Redesigning a minibinder against a putative acetyltransferase

The target is a putative acetyltransferase from Actinomycetes, possibly a single domain of it: MGLVSYDERYWGGGFGTEALRMWTTYLFSRTDALRLDFATYSGNPGMITPGRRLGFVEEGRFRRARRWSGGVHDAVVYGALREEWDQMNH

The starting design is a 73-residue minibinder: MILLILRARLNGGSVLESFIERDDEGRIIIRLGDFIIRIDSASVSSESRRRYIRRLRRRFREVDDFLERFQSQ

This is the structural model for those sequences.
């Protein structure tokens, strides 16, 4: 197992949005995937909002499929297409 | 804490999964197989994005090699 870190020429807030943007861009640049997707639960705005801001689109929702502290939530799937990602100049 | 699981469906049907997580200090890390990639923070000034990706490729050569081998199977 390896721990990989990088120079901190990078600054400021480590928001999930920027991590998702950078990683999605990297994966598209290094794989032949036509699309990427992620799943989360409906009570997790911390990743749903950043995903929508970056152009991920809700592609599936399974109602009341996930238990979460204090309640039951939907399981949701968001996806991004390579061709759309490339056009957004990420 | 795992924030999300990002999936890439590759040609040939293999699925590459990576996990975006928050560590105990609140920093974002990415887990891919045995690799742990810590993202301390990234500015998104327009000039830095291209430089950032070049640094990822240079600093994560082992991850790059893994991705190439994973896709060649």
């Amino acid at each position: 197992m390896g721990l990989v870190s990088y120079d901190e020429r990078y600054w400021g807030g480590g928001f999930g949005t920027e991590a998702l943007r950078m990683w999605t861009t990297y994966l598209f640049s290094r794989t032949d995937a036509l699309r990427l997707d992620f799943a989360t639960y409906s009570g997790n705005p911390g990743m749903i909002t950043p995903g929508r801001r970056l152009g991920f689109v809700e592609e599936g929702r399974f109602r009341r499929a996930r238990r979460w502290s204090g309640g039951v939530h939907d399981a949701v799937v968001y996806g991004a297409l390579r061709e759309e990602w490339d056009q957004m100049n990420h | 804490m795992i924030l999300l699981i990002l999936r890439a469906r590759l040609n040939g049907g293999s699925v590459l999964e990576s996990f975006i997580e928050r560590d105990d200090e609140g920093r974002i890390i990415i887990r891919l197989g045995d690799f742990i990639i810590r993202i301390d923070s990234a500015s998104v000034s327009s000039e830095s994005r291209r430089r950032y990706i070049r640094r990822l490729r240079r600093r994560f050569r082992e991850v790059d090699d893994f991705l190439e081998r994973f896709q060649s199977q």

All structures and binding effects described here are computed, and none has been measured.

The site combines a strand with a helical surface. The binder's first strand runs beside target D37 and F38 and reaches target M47. Its second and third strands cover target W23, while its helix lies against target M22, Y26 and R30. Each trial makes one or more replacements in the parent, meaning the best design so far. Target residues are marked as such, and all others belong to the binder.

The first trial is R59Q, at a helix position with no lasting target contact. Does it make a worse binder than the parent? No, it is predicted to bind better, and R59Q is carried forward. Q59 makes no lasting contact either, but the binder shifts: I39 trades target A19 for target W11, L56 also reaches that tryptophan, and V63 meets target Y26. The benefit appears indirect, and the contacts do not show why the binder moves.

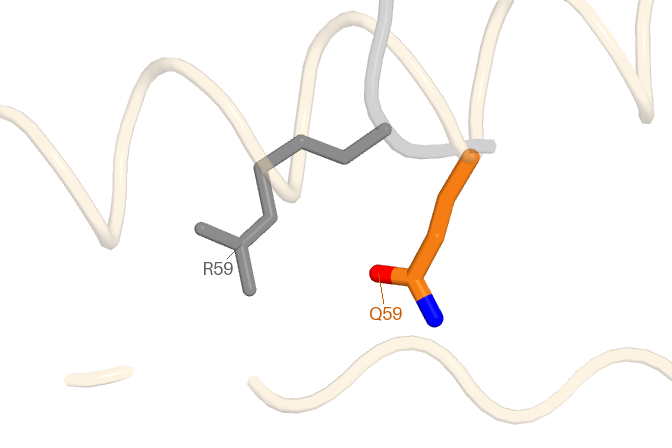
R59Q, with the old binder laid onto the new pose, the old side chain gray and the new one orange; target residues, blue in close-ups, are too distant to appear here. The close-ups each come from a single predicted structure, whose polar contacts are dashed; the text goes by what most predictions agree on, which may be fewer bonds.

On the second strand, L16 grazes target L27 and T31, while S18 rests against target W23 and hydrogen-bonds to it. Should L16N/S18W go into affinity maturation? No, it is predicted to undermine binding severely. The variant has no reliable placement on the target, so its contacts cannot be read. Tryptophan may be too large for the serine's space, although the polar asparagine could also be responsible.

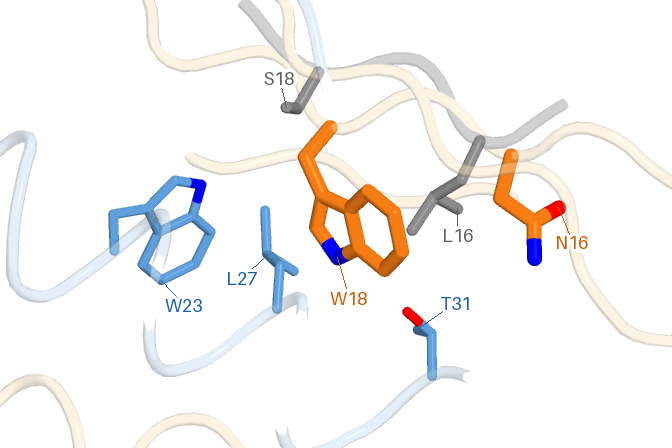
S18W and L16N, with target W23, L27 and T31.

I20V/R49A/I53V shortens three side chains. I20, on the second strand, touches target L20. In the helix, R49 forms a salt bridge with target E8, and I53 leans on the same glutamate. Is binding preserved? No, predicted binding is greatly reduced. V20 and A49 have no stable contacts, and V53 meets target M22 as the binder moves. Lost hydrophobic contact and the lost charge pair are both plausible causes.

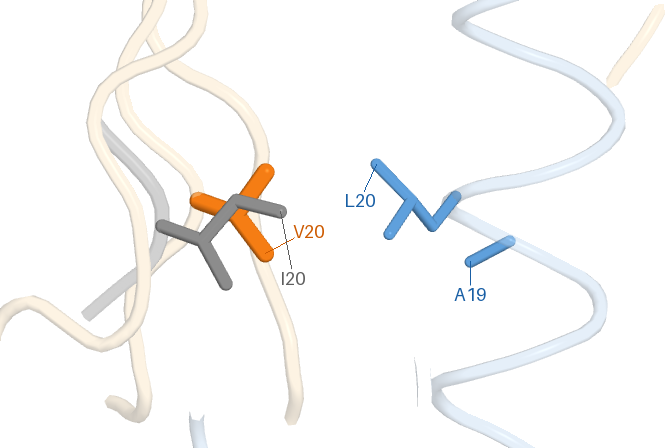
I20V, with target A19 and L20.

R9Y/I20F changes that same neighbor of target L20, along with first-strand R9, which only brushes target A33, L34, R35 and D37. Is the result a worse binder than the parent? No, modelled binding improves, and this becomes the parent. In a shifted pose, Y9 lies against target D37 and hydrogen-bonds to it, while F20 spans target A19, L20 and W23. The larger ring probably fills this hydrophobic patch more fully, but either replacement could supply the gain.

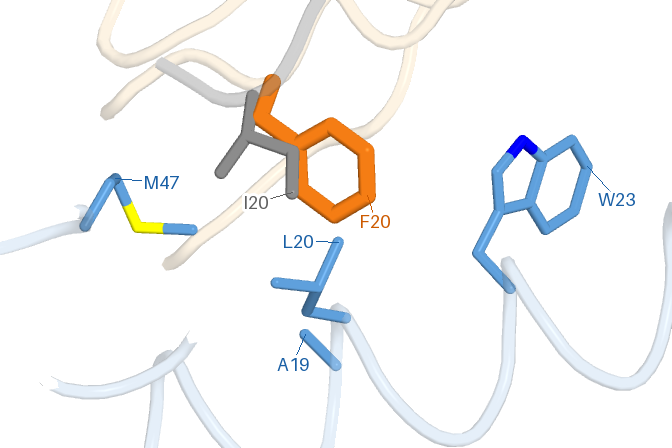
I20F, with target A19, L20, W23 and M47.

R7, on the first strand, holds target D37 through both a backbone hydrogen bond and a salt bridge. Does R7F belong in the maturation round? No, computed binding falls sharply, and no dependable bound arrangement emerges. Phenylalanine cannot pair with aspartate's negative charge, which suggests that the salt bridge helps position the strand.

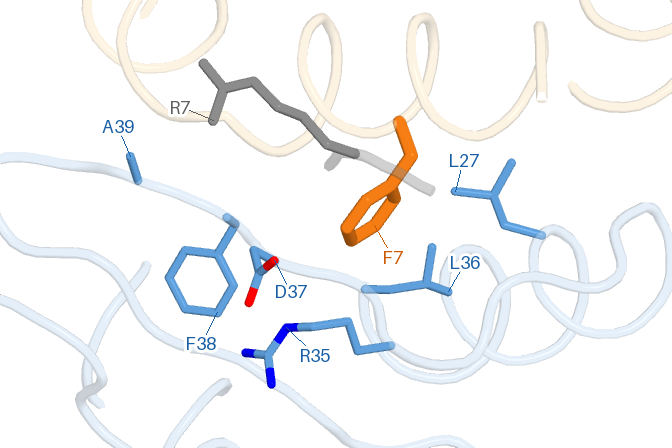
R7F, with target L27, R35, L36, D37, F38 and A39.

In the loop after that strand, N11 makes a hydrogen bond to target D32 involving the backbone. Is binding preserved in the N11R variant? Yes, it is predicted to be essentially unchanged, and the parent stays. Arginine keeps the bond and adds packing against target D32. Y9 gains a backbone bond to target R35 while L3 loses one to target N44, so gains and losses may cancel.

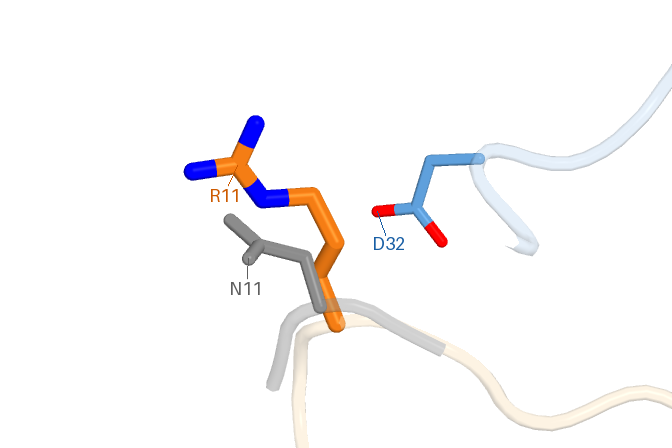
N11R, with target D32.

S18M/G26L/I30F alters two residues touching target W23, S18 and third-strand I30, plus G26, which has no regular partner. Does this bind worse than the parent? Yes, far worse in the prediction. M18 and F30 still touch target W23 and L26 finds target Y10, but the serine's hydrogen bond is gone and the binder is displaced. Crowding around the tryptophan is one possible explanation.

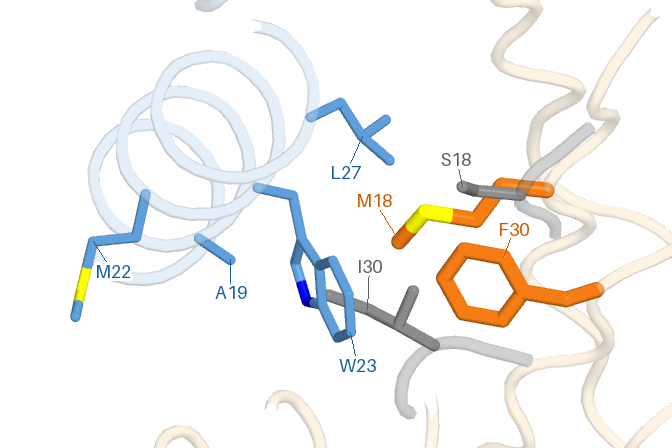
S18M and I30F, with target A19, M22, W23 and L27.

In the helix, Y52 has no consistent target contact, whereas F60 nestles among target M22, W23 and Y26. Should Y52F/F60R go forward? No, it is expected to weaken binding greatly. The binder repositions, with F52 reaching target M22, R60 only skimming target Y26, and D64 losing contacts with that tyrosine. A charged side chain probably suits this largely nonpolar patch poorly, though F60R is not tested alone.

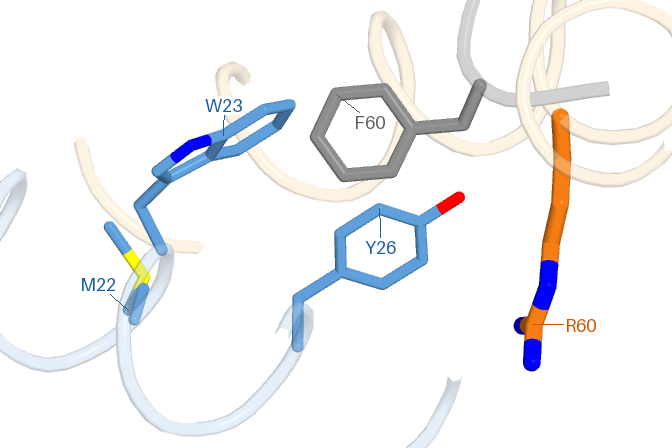
F60R, with target M22, W23 and Y26.

S43 sits in a loop and has no persistent partner on the target. Does binding survive S43G? Yes, computed binding is about the same, so the parent is retained. Glycine makes no lasting contact either, and the loss of L3's backbone bond to target N44 has little apparent cost. This serine's side chain seems dispensable.

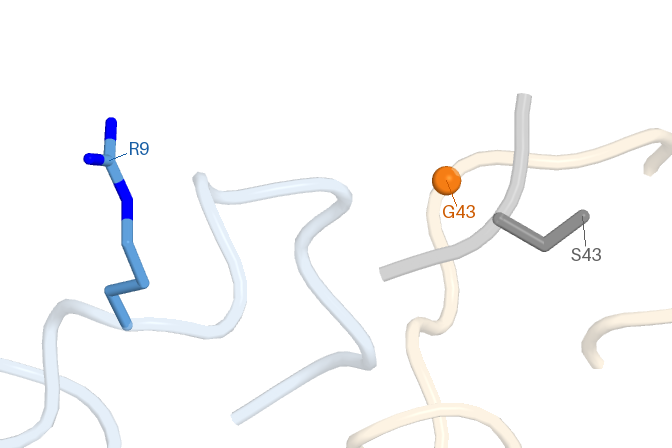
S43G, with target R9.

S18G removes the small side chain that touches and hydrogen-bonds to target W23. Is the binder worse for it? Yes, it is predicted to bind much worse. G18 loses hold of the tryptophan, the pose changes, and L6 leaves target F56. Because this replacement comes alone, it shows that the serine matters in the model. Its hydrogen bond is a likely reason, although glycine may also loosen the strand.

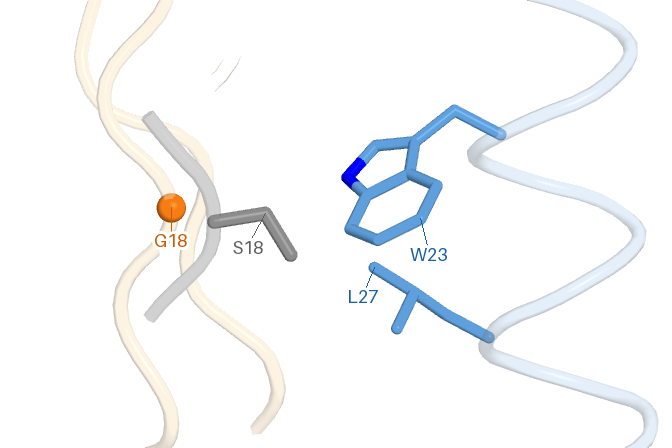
S18G, with target W23 and L27.

S18I/S43G changes the same partner of target W23 together with the unengaged loop serine. Should this pair enter maturation? No, predicted binding drops steeply. I18 contacts target W23 and L27, and G43 grazes target Y10, but the binder shifts and its first strand loses contacts with target F38 and M47. Since S43G alone is neutral, S18I is the likely cause. Isoleucine's branched side chain needs more room and cannot replace the hydrogen bond.

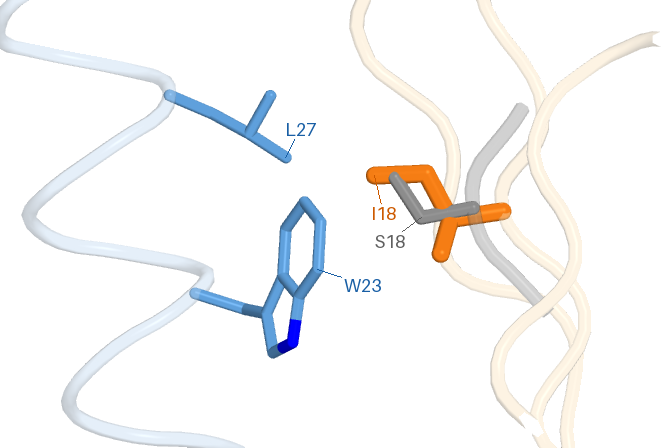
S18I, with target W23 and L27.

L4M/I5V/A8L lies wholly in the first strand. L4 rests on target F38 and M47, I5 lightly touches target D37 through A39, and A8 just reaches target A33, R35 and L36. Is binding preserved? It is preserved and improved in the prediction, making this the new parent. M4 keeps the leucine's partners, while L8 fits against target L27, T31, A33 and L36. In the adjusted pose, V5 and Y9 pair their backbones with target A39 and R35, respectively. Leucine plausibly fills space that alanine leaves open, and the longer strand pairing may help too, but the credit belongs to the set.

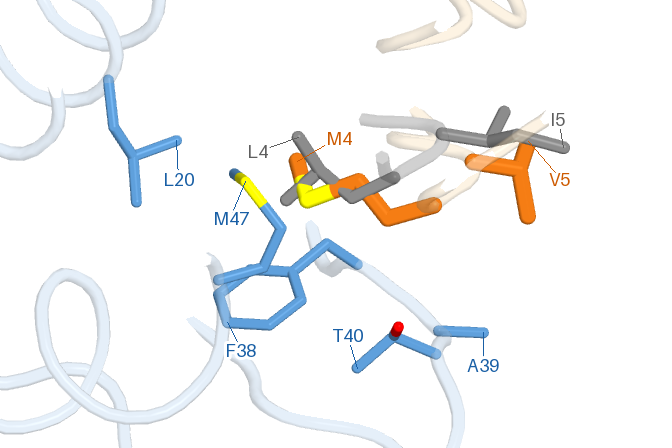
L4M and I5V, with target L20, F38, A39, T40 and M47.

In this parent, loop residue S41 brushes target F15, and F60 sits against target M22, W23 and Y26. Does S41A/F60R make a poorer binder? Yes, modelled binding is far weaker. The binder moves, A41 makes only glancing contact with target Y10, and R60 ends up near the positive charge of target R30. Repulsion may compound the loss of aromatic packing. F60R has now fared badly with two different companions, which strengthens the case against it.

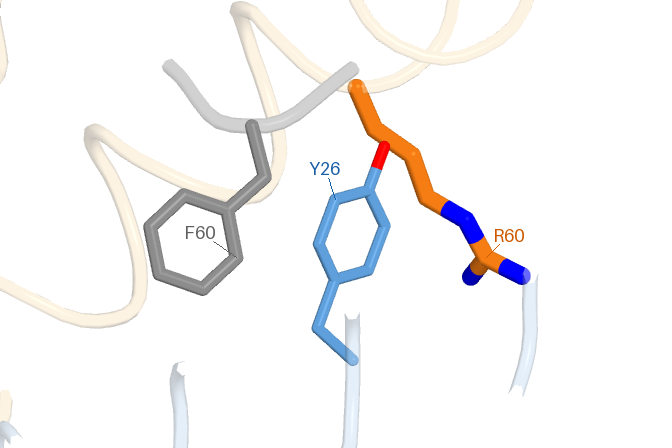
F60R, with target Y26 and the old binder laid onto the new pose.

R7F comes up again in the current parent, where R7 still has its backbone bond and salt bridge to target D37. Should it go into maturation this time? No, it is predicted to reduce binding. F7 keeps the backbone bond, but the salt bridge disappears and Y9 loses its hydrogen bonds to target R35 and D37. The penalty is smaller than before, perhaps because the revised strand has more support.

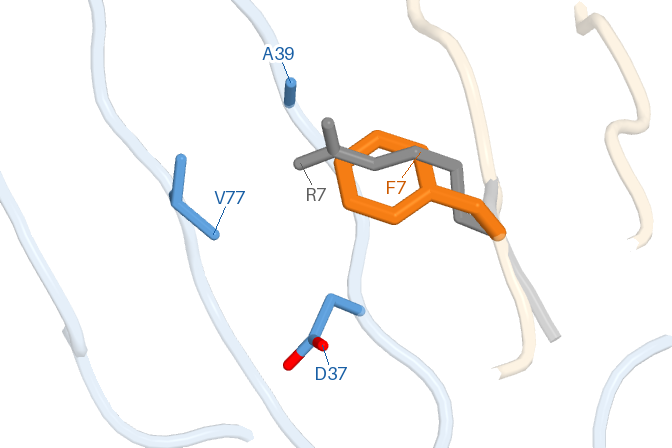
R7F, with target D37, A39 and V77.

L3F/R22N/R49M spans three regions. First-strand L3 touches target M47 and makes backbone hydrogen bonds to target T40 and N44. Second-strand R22 has no steady partner, and R49 now pairs with target E18, close to the like charge of target R21. Is binding maintained? No, the computed affinity is lower. F3 exchanges target M47 for target W68 and loses the bond to target N44. M49 has no lasting contact, and Y52, I53 and L56 each lose some packing. Changes at either the strand or the helix could explain the decline.

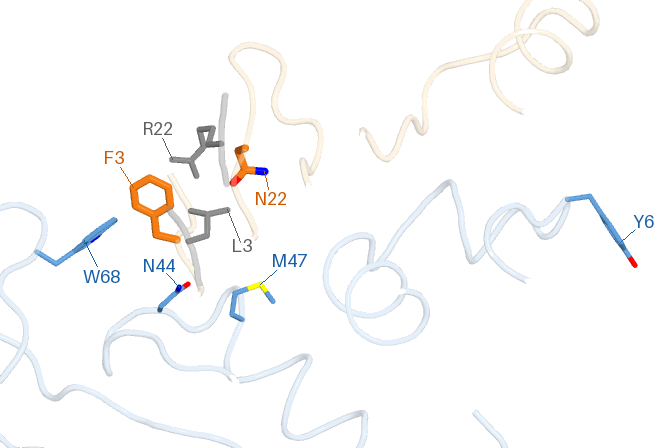
L3F and R22N, with target Y6, N44, M47 and W68.

I30 lies against target W23, as does F60, which also contacts target M22 and Y26. Is the binder worse than the parent after I30N/F60M? Yes, by a large predicted margin. M60 keeps all of phenylalanine's partners, but N30 hardly reaches target W23, and S18 loses both its packing and its hydrogen bond there. This points toward the polar asparagine disrupting the tryptophan's surroundings, without clearing the methionine.

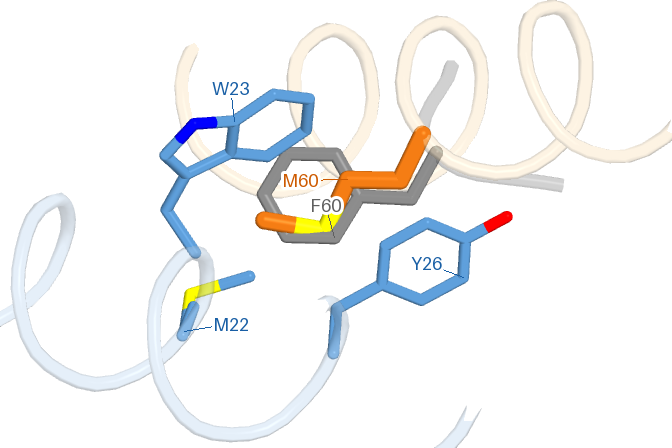
F60M, with target M22, W23 and Y26.

L3H/E25Q replaces the leucine that meets target T40, N44 and M47, along with a loop glutamate that has no stable contact. Is it one to take into maturation? No, it is expected to weaken binding. H3 retains both backbone bonds but leaves target M47 for target W68, and Q25 brushes target Y6. R49 also loses its salt bridge to target E18. Both variants with a ring at position 3 give up the methionine contact and this salt bridge, so either loss may matter.

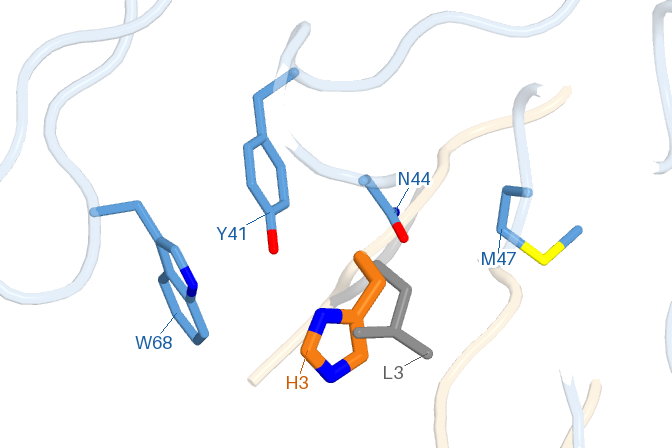
L3H, with target Y41, N44, M47 and W68.

The best design overall carries L4M/I5V/A8L/R9Y/I20F/R59Q. It is predicted to bind far better than the start, with a confidently modelled interface.

Its sequence is: MILMVLRLYLNGGSVLESFFERDDEGRIIIRLGDFIIRIDSASVSSESRRRYIRRLRRQFREVDDFLERFQSQ

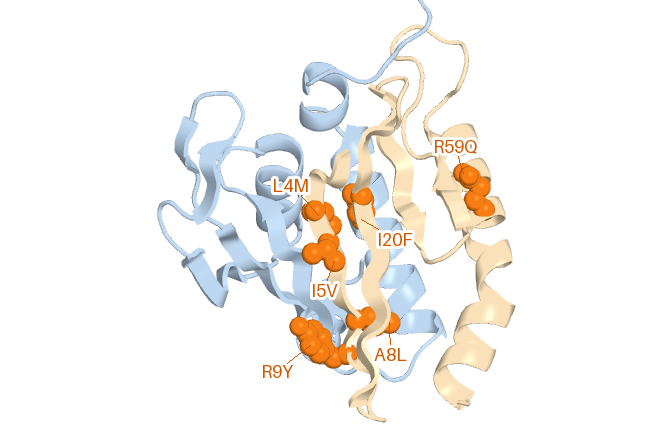
The whole final complex, with the target pale blue, the binder pale orange and the side chains that differ from the start as orange spheres.

Against this target, the predictions favor a binder strand whose backbone at positions 5, 7 and 9 pairs with target A39, D37 and R35. Nonaromatic hydrophobic side chains support it, with L3 and M4 on target M47, L6 on target F38, and L8 by target L27 and L36. Target D37 is well served by a positive charge at position 7 and a hydrogen-bonding tyrosine at 9.

On the helical surface, the predictions favor a small hydrogen-bonding serine at position 18 beside target W23, surrounded by hydrophobic F20, I30, L32 and I37. They also favor a large nonpolar residue at 60 against target M22, W23 and Y26, and glutamine over arginine at 59, despite its lack of direct contact. The best design pairs R49 with target E18 and D64 with target R30. The clearest things to avoid are removing the side chain at 18 and exchanging the arginine at 7 for phenylalanine. Combined replacements also argue against bulk at 18, a smaller residue at 20, a polar one at 30, a positive charge at 60 and rings at 3.